Editing a minibinder against a DUF5615 protein

The target is a DUF5615 domain-containing protein from Nostoc sp. PCC 7107: MFWAYLELRLSRTGLSDEEQLAISTEQQRVFYTFNVSDFCQLHSLYIIEKRIHSGIVISTQDYSIGEQMRRVLKLMTTKSAENMENQLVFLSAYPEE

The starting design is a minibinder of 82 residues: SPESIREILKKLVKQVKKLVKKIKKEEKDPKKAKKKIKQIAAPLLALIDMFMISFDDIIELLEEEGLDELAEMVKELEKEEQ

Here is the predicted structure of the unmutated complex.
């Protein structure tokens, strides 16, 4: 099972947040975003409507690129992609080694 | 001043190397250790895709740190991405 994040590729397409999450889910990829409010709301809607997504990771632009990479590595070596189904996690919960 | 991409990737690969050393220390069966090490390739592929990292750069750095088997796995996964 391979992890992949689409946020960096999809953020420039003009698609809605729901469309972006649907695309990442169709590709069985975890969605990585800096948009806390909109995706927390979208996640809650998915749970209420009993819809499935492949996972959401909430990050912050306050992290340097290197810090993001190292925290994502920690996340991916701690959780499997299967464990990310219908989950929303904050990258802040995964400190660098 | 901001870190260069190369310096960022070196730190990432050193974190991978520490993980590999931990696996080898904890898993004494060489076949099981090898399997666990290969499972690191998927996180690396995801990082490459997410952050538009050069396959050649990450492969070179893995080889420089003695992680040749993992570098080979990343090369094979690059072919599947094509």
């Amino acid at each position: 099972m391979f992890w992949a994040y689409l946020e960096l590729r999809l953020s420039r397409t003009g698609l809605s947040d729901e469309e972006q999450l649907a695309i990442s889910t169709e590709q069985q990829r975890v969605f990585y975003t800096f948009n806390v409010s909109d995706f927390c709301q979208l996640h809650s809607l998915y749970i209420i409507e009993k819809r499935i997504h492949s996972g959401i990771v909430i990050s912050t632009q306050d992290y340097s690129i290197g810090e993001q990479m190292r925290r994502v590595l920690k996340l991916m070596t701690t959780k499997s992609a299967e464990n990310m189904e219908n989950q929303l996690v904050f990258l802040s919960a995964y400190p660098e080694e | 001043s901001p870190e260069s991409i190369r310096e960022i990737l070196k730190k990432l690969v050193k974190q991978v190397k520490k993980l590999v050393k931990k696996i080898k220390k904890e898993e004494k069966d060489p076949k099981k250790a090898k399997k666990k090490i290969k499972q690191i390739a998927a996180p690396l592929l995801a990082l490459i895709d997410m952050f538009m990292i050069s396959f050649d750069d990450i492969i070179e750095l893995l080889e420089e740190e003695g992680l040749d088997e993992l570098a080979e796995m990343v090369k094979e996964l690059e072919k599947e991405e094509q």

The site centres on a target helix that presents the nonpolar side chains of Met69, Val72, Leu73 and Met76, with Trp3 and Tyr32 nearby. The binder's first helix rests Ile8, Leu12, Gln15 and Leu19 along this surface. Its second helix contributes Pro43, Ala46, Leu47, Met50 and Phe51, together with Asp49, which forms salt bridges to target Arg9 and Arg29. All structures and outcomes here are computed, not measured. Each round edits the baseline, the best design so far.

Round 1 makes two edits in the first helix. With K11Y and Q15D, predicted binding comes out far weaker than for the starting design. Binder Lys11 only grazes target Arg70, but Gln15 lies against Arg70 and Leu73 and hydrogen-bonds to the Arg70 backbone. Aspartate is shorter and cannot normally donate such a bond, which may explain the loss. The variant cannot be placed reliably on the target, however, and the tyrosine may share the blame.

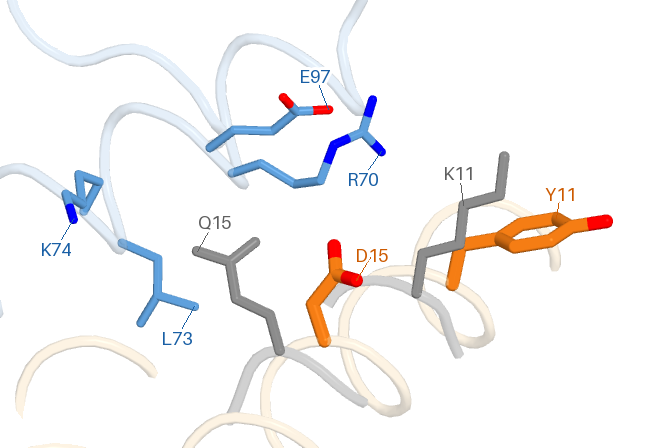
Q15D and K11Y beside target Arg70, Leu73, Lys74 and Glu97, with old side chains in gray, new ones in orange and target residues in blue. Each close-up shows one of several predicted models, with close polar atoms joined by dashes; some don't hold up in repeat predictions, and the text doesn't count them.

Following M50L in round 2, the binder is expected to bind less tightly. In the second helix, Met50 reaches target Tyr5, Tyr32 and Val72. Leucine keeps Tyr32 but trades the others for Leu8, while binder Gln15 loses its hydrogen bond and its contact with target Leu73. Both side chains are hydrophobic, so the difficulty is probably one of shape.

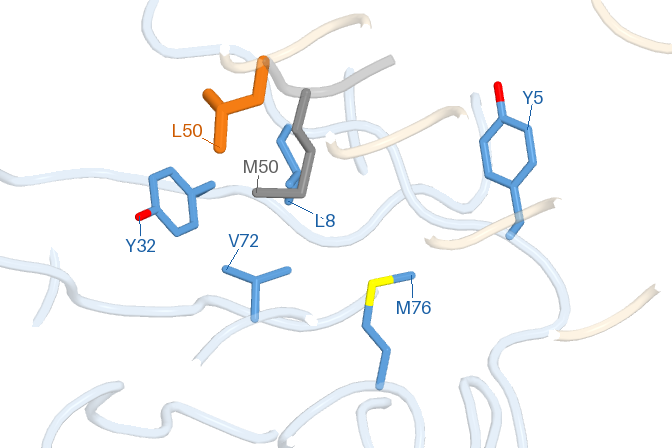
M50L among target Tyr5, Leu8, Tyr32, Val72 and Met76.

Under P43A in round 3, modelled binding is better, and the edit joins the baseline. Proline and alanine both sit against target Met76, so the contacts do not explain the gain. A plausible cause lies within the binder: proline lacks the backbone amide hydrogen used in helical hydrogen bonding, and alanine may steady the second helix.

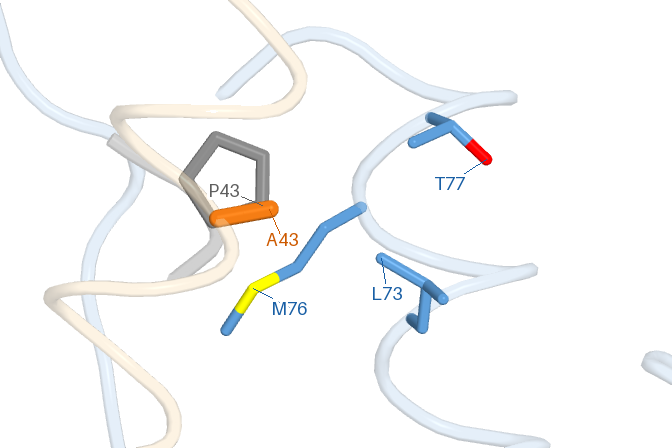
P43A near target Leu73, Met76 and Thr77.

With L47F in round 4, predicted binding is weaker than for the baseline. Binder Leu47 sits at the centre of the interface, on target Met69, Val72 and Leu73. Phenylalanine gives up Leu73. New contacts appear at target Ile65 and between binder Ile40 and Leu73, but binder Leu12 loses Leu73, and Gln15 its hydrogen bond. The large ring seems to shift how the binder sits.

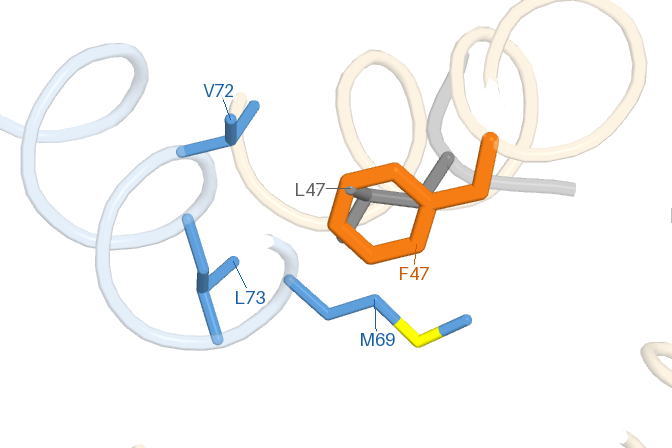
L47F against target Met69, Val72 and Leu73.

Following L19M and L47E in round 5, the binder is predicted to bind more tightly. Both edits are carried forward with P43A. In the preceding baseline, binder Leu19 touches target Leu73; the longer methionine also reaches Thr77 and Glu97. Binder Glu47 keeps the leucine's contacts, adds target Met76 and is modelled with a hydrogen bond to the Leu73 backbone. Its methylene groups can lie on a nonpolar surface despite the charged tip. Binder Phe51 also gains target Ile65 and Val72. Since the edits arrive together, neither can take the credit alone.

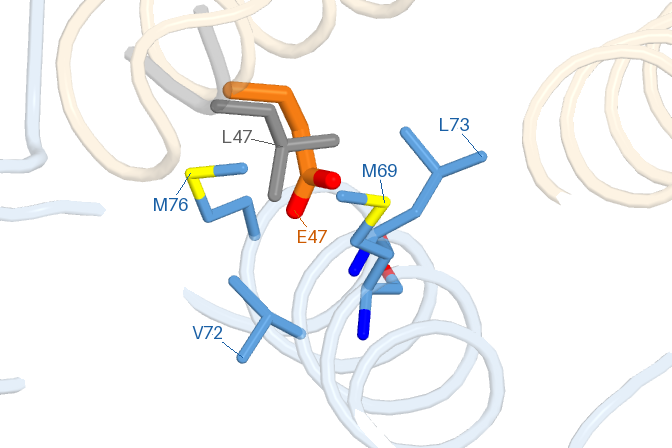
L47E against target Met69, Val72, Leu73 and Met76.

Under E47I in round 6, computed binding is essentially unaffected, and Glu47 stays. Isoleucine covers target Met69, Val72 and Leu73 without the Met76 contact or the hydrogen bond. That bond therefore appears dispensable, perhaps because a wholly nonpolar side chain avoids the cost of drawing a charge away from water.

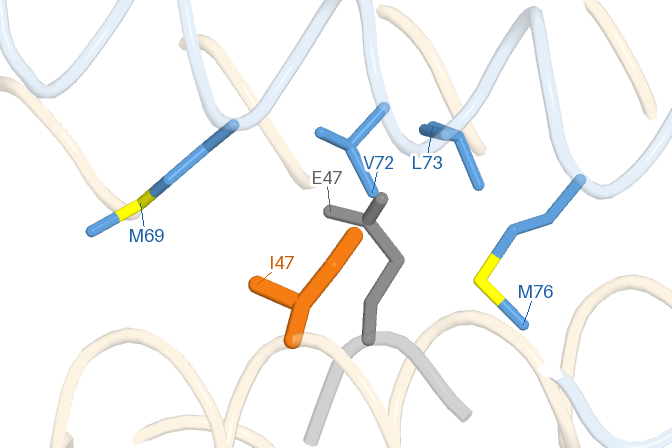
E47I beside target Met69, Val72, Leu73 and Met76.

With L12E and F51G in round 7, predicted binding comes out far weaker, and no dependable complex emerges. In the baseline, binder Leu12 covers target Met69, Arg70 and Leu73, while Phe51 covers Ile65, Gln68, Met69 and Val72. They thus close on Met69 from separate helices. Charging one and removing the other's side chain probably undoes this hydrophobic core, though their shares of the damage are unknown.

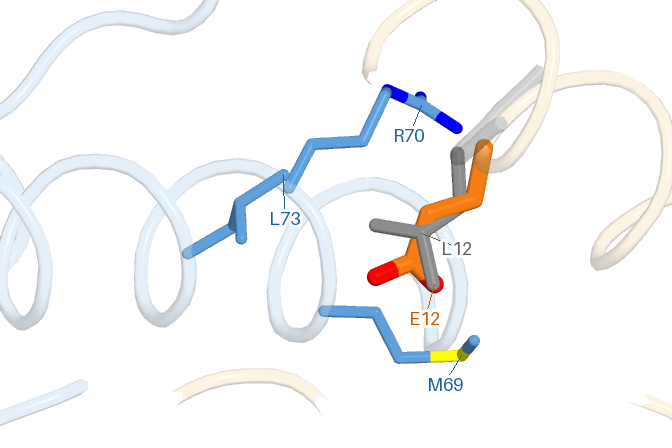
L12E facing target Met69, Arg70 and Leu73.

Following E47I and M50I in round 8, the binder is expected to bind about as tightly as the baseline, which is retained. Binder Ile47 now touches only target Met69 and Val72. Ile50 preserves the methionine's contacts with target Tyr32 and Val72 and adds Ala4. Elsewhere, gains such as binder Ala43 on target Leu73 may offset the departure of Leu12 from Arg70 and Leu73. Set beside round 6, this suggests that position 50 tolerates isoleucine, so branching alone does not account for leucine's result.

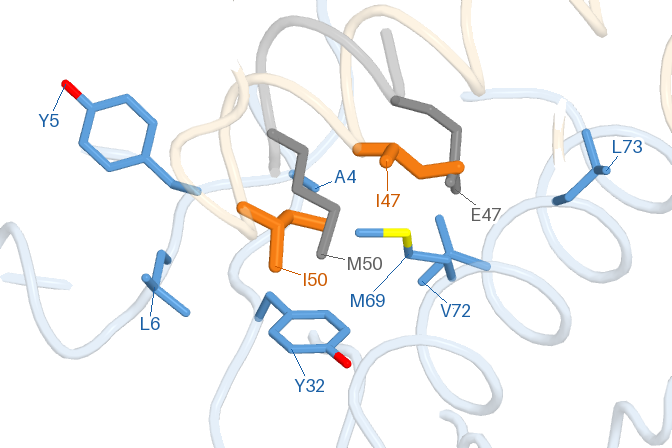
M50I and E47I among target Ala4, Tyr5, Leu6, Tyr32, Met69, Val72 and Leu73.

Under I40D and E81R in round 9, modelled binding is far worse, and the binder's placement becomes uncertain. The old contacts offer little explanation: Ile40 in the second helix only brushes target Thr77, and Glu81 in the binder's tail hardly meets target Met1. Aspartate is charged and a poor helix former, so it may disturb the binder's own fold, but an effect of the charge reversal at position 81 cannot be excluded.

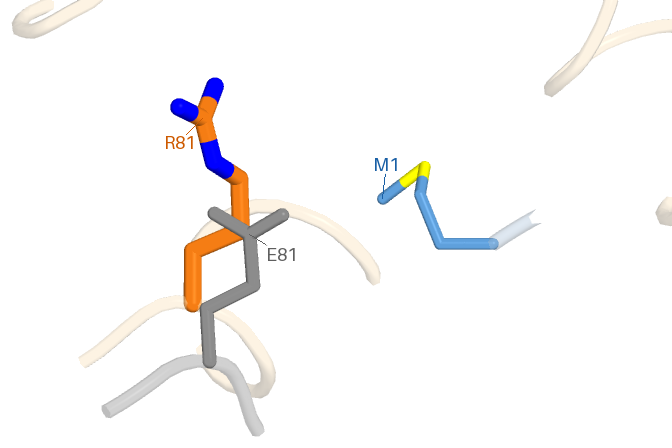
E81R near target Met1, with the variant laid onto the earlier design's pose.

With D49E in round 10, predicted binding comes out about equal to the baseline, and the edit is not kept. Binder Asp49 by now makes only glancing contact with target Arg9 and Arg29, its original salt-bridge partners. Glutamate offers the same charge on a longer arm, yet merely skims Trp3 and Arg29. Exchanging one loosely engaged acid for another seems to matter little.

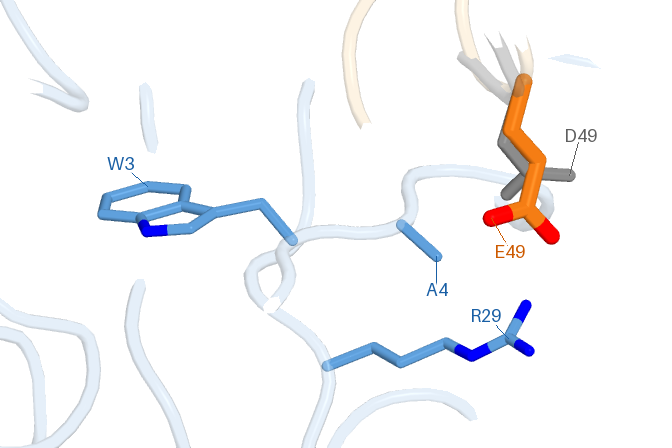
D49E near target Trp3, Ala4 and Arg29.

Following L12S and M50L in round 11, the binder is predicted to bind far less tightly. Small, polar Ser12 scarcely reaches target Met69, Arg70 and Leu73, the patch that leucine covers. Binder Leu50 keeps target Tyr32 and Val72 and adds Leu6, while binder Met19, Glu47 and Phe51 lose Glu97, Met76 and Ile65 respectively. Lost packing at position 12 is a likely contributor, but M50L is unfavorable alone in round 2 and may add to the cost.

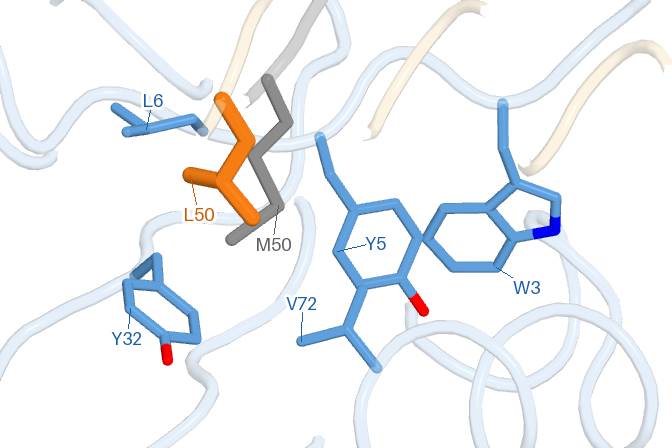
M50L among target Trp3, Tyr5, Leu6, Tyr32 and Val72.

Under K18R in round 12, computed binding is about the same, so Lys18 remains. This first-helix lysine is just within reach of Glu97, the target's terminal residue. Arginine hydrogen-bonds to the Glu97 backbone, as does binder Gln15, which slips off target Leu73. Bonds to a chain end that is probably mobile and exposed to water may be worth little.

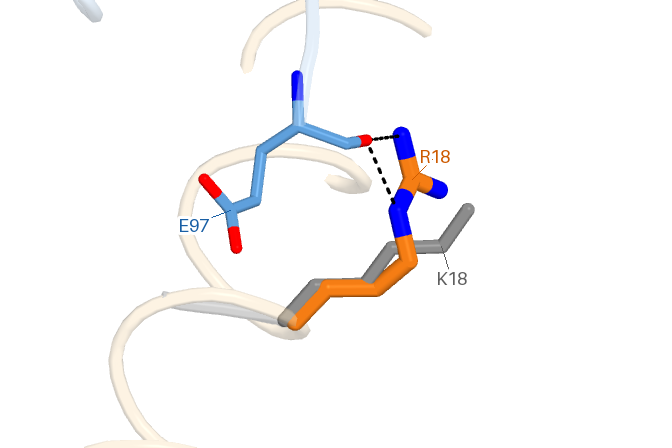
K18R beside target Glu97.

With L12W and M50L in round 13, predicted binding is far weaker than for the baseline. Binder Trp12 retains target Met69 and Arg70 but misses Leu73, and Leu50 exchanges Val72 for Leu6. Binder Glu47 and Phe51 again lose target Met76 and Ile65. Tryptophan may be too bulky where serine is too small, although both variants carry M50L, which leaves that inference uncertain.

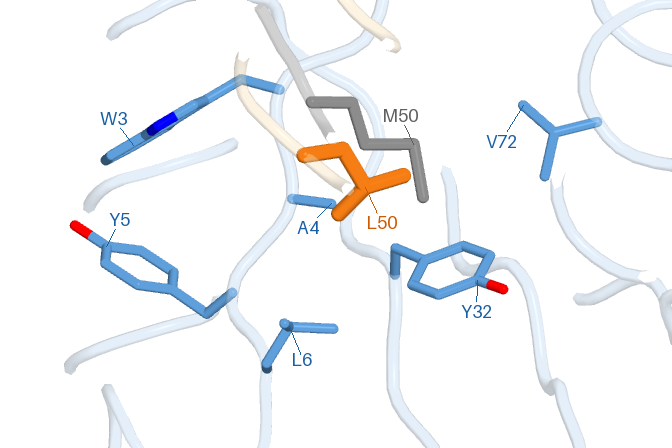
M50L with target Trp3, Ala4, Tyr5, Leu6, Tyr32 and Val72.

Following I8L and L45V in round 14, the binder is expected to hold the target less tightly. In the first helix, Ile8 rests on target Met69, whereas leucine turns to Ile65 and Gly66, and binder Phe51 loses Ile65. In the second helix, Leu45 has no consistent partner, and valine picks up target Met1. The move away from Met69 may be costly, as may valine's lower preference for helices.

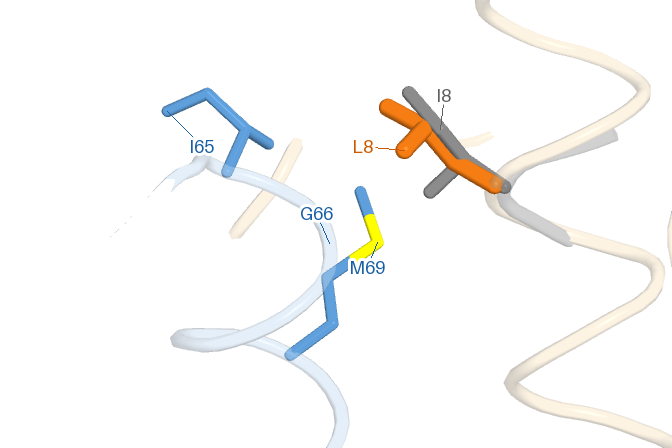
I8L near target Ile65, Gly66 and Met69.

Under M50F in round 15, modelled binding is essentially unchanged, and Met50 stays. The ring keeps target Tyr32, leaves Val72 and spreads over Ala4, Tyr5 and Leu6. This new packing plausibly makes up for what is lost. Position 50 appears to have room for an aromatic ring that position 47 lacks.

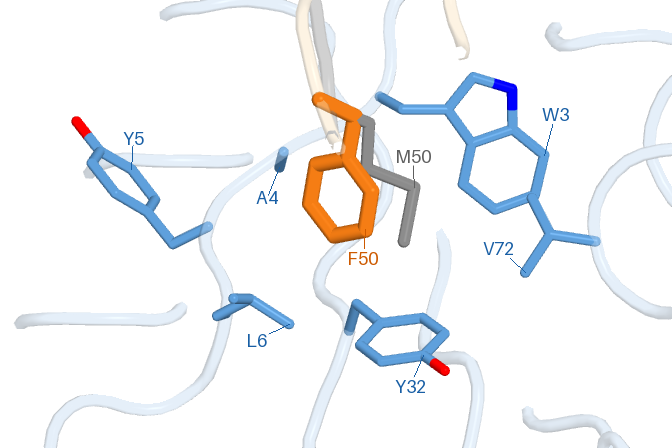
M50F among target Trp3, Ala4, Tyr5, Leu6, Tyr32 and Val72.

With A43R and F51Y in round 16, predicted binding comes out far weaker, leaving no trustworthy arrangement to inspect. Arginine puts a long, charged side chain where binder Ala43 meets target Met76. Tyrosine adds a hydroxyl to a ring lodged among target Ile65, Gln68, Met69 and Val72. Either edit could crowd the interface or bury a polar group without a partner.

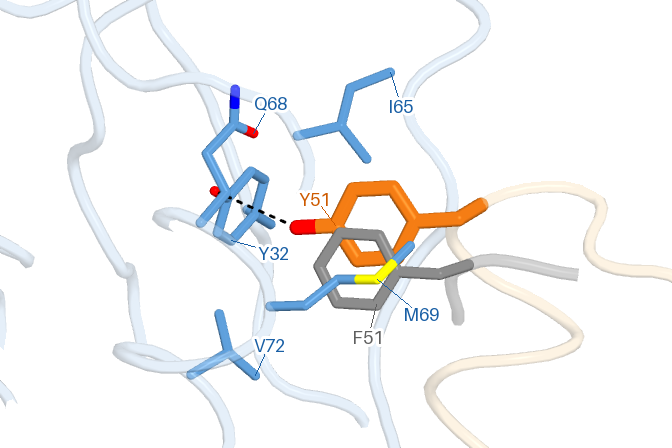
F51Y among target Tyr32, Ile65, Gln68, Met69 and Val72.

Following I8F and D49H in round 17, the binder is predicted to bind less tightly. Binder Phe8, like leucine before it, leaves target Met69 for Ile65 and Gly66, and Phe51 again loses Ile65. The repetition suggests that these replacements compete with Phe51 for the same surface. Binder His49 also gives up the negative charge near target Arg9 and Arg29 and settles on Trp3, so position 8 need not be the only cause.

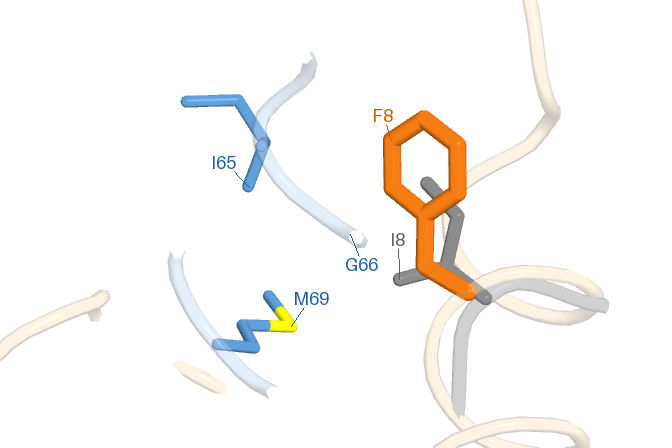
I8F near target Ile65, Gly66 and Met69.

Under D49E and F51L in round 18, computed binding is far worse. Binder Glu49 moves from the target's arginines to Phe2. Leu51 keeps only target Met69, surrendering Ile65, Gln68 and Val72, and binder Ile8, Gln15 and Glu47 lose contacts too. Because D49E alone is roughly neutral in round 10, F51L is the likely cause. Hydrophobicity seems insufficient here without the breadth of the ring.

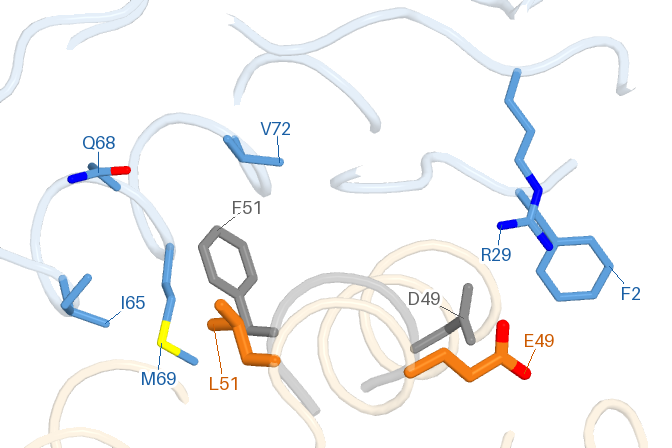
F51L and D49E with target Phe2, Arg29, Ile65, Gln68, Met69 and Val72.

The best design is that of round 5, carrying P43A, L19M and L47E. Its interface is modelled with confidence, and its predicted binding is far better than that of the starting design.

Its sequence is: SPESIREILKKLVKQVKKMVKKIKKEEKDPKKAKKKIKQIAAALLAEIDMFMISFDDIIELLEEEGLDELAEMVKELEKEEQ

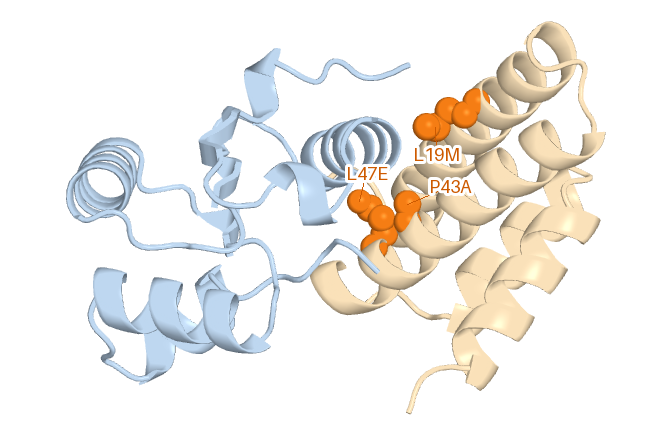
The whole final complex, with the target in pale blue, the binder in pale orange and the side chains that differ from the start as orange spheres.

The predictions favor a binder whose helices closely cover the target's nonpolar stretch from Ile65 to Met76. Around target Met69, they favor phenylalanine at binder position 51 and, on the evidence of paired edits, leucine at 12 and isoleucine at 8, with Gln15 bonding to the target's Arg70 backbone. Alanine suits position 43, against target Met76. Binder Met19 and Glu47 are favored together, although isoleucine serves about as well at 47. Position 50, beside target Tyr32, accepts methionine, isoleucine or phenylalanine.

The predictions argue against proline at binder position 43, phenylalanine at 47 and leucine at 50 or 51. Less certainly, since these edits come only in pairs, they disfavor polar or oversized residues at 12, aspartate at 15 or 40, arginine at 43, and glycine or tyrosine at 51. Conservative exchanges of charged residues at the rim, at 18 and 49, bring no clear predicted gain, so the fit of side chains over the nonpolar centre deserves attention first.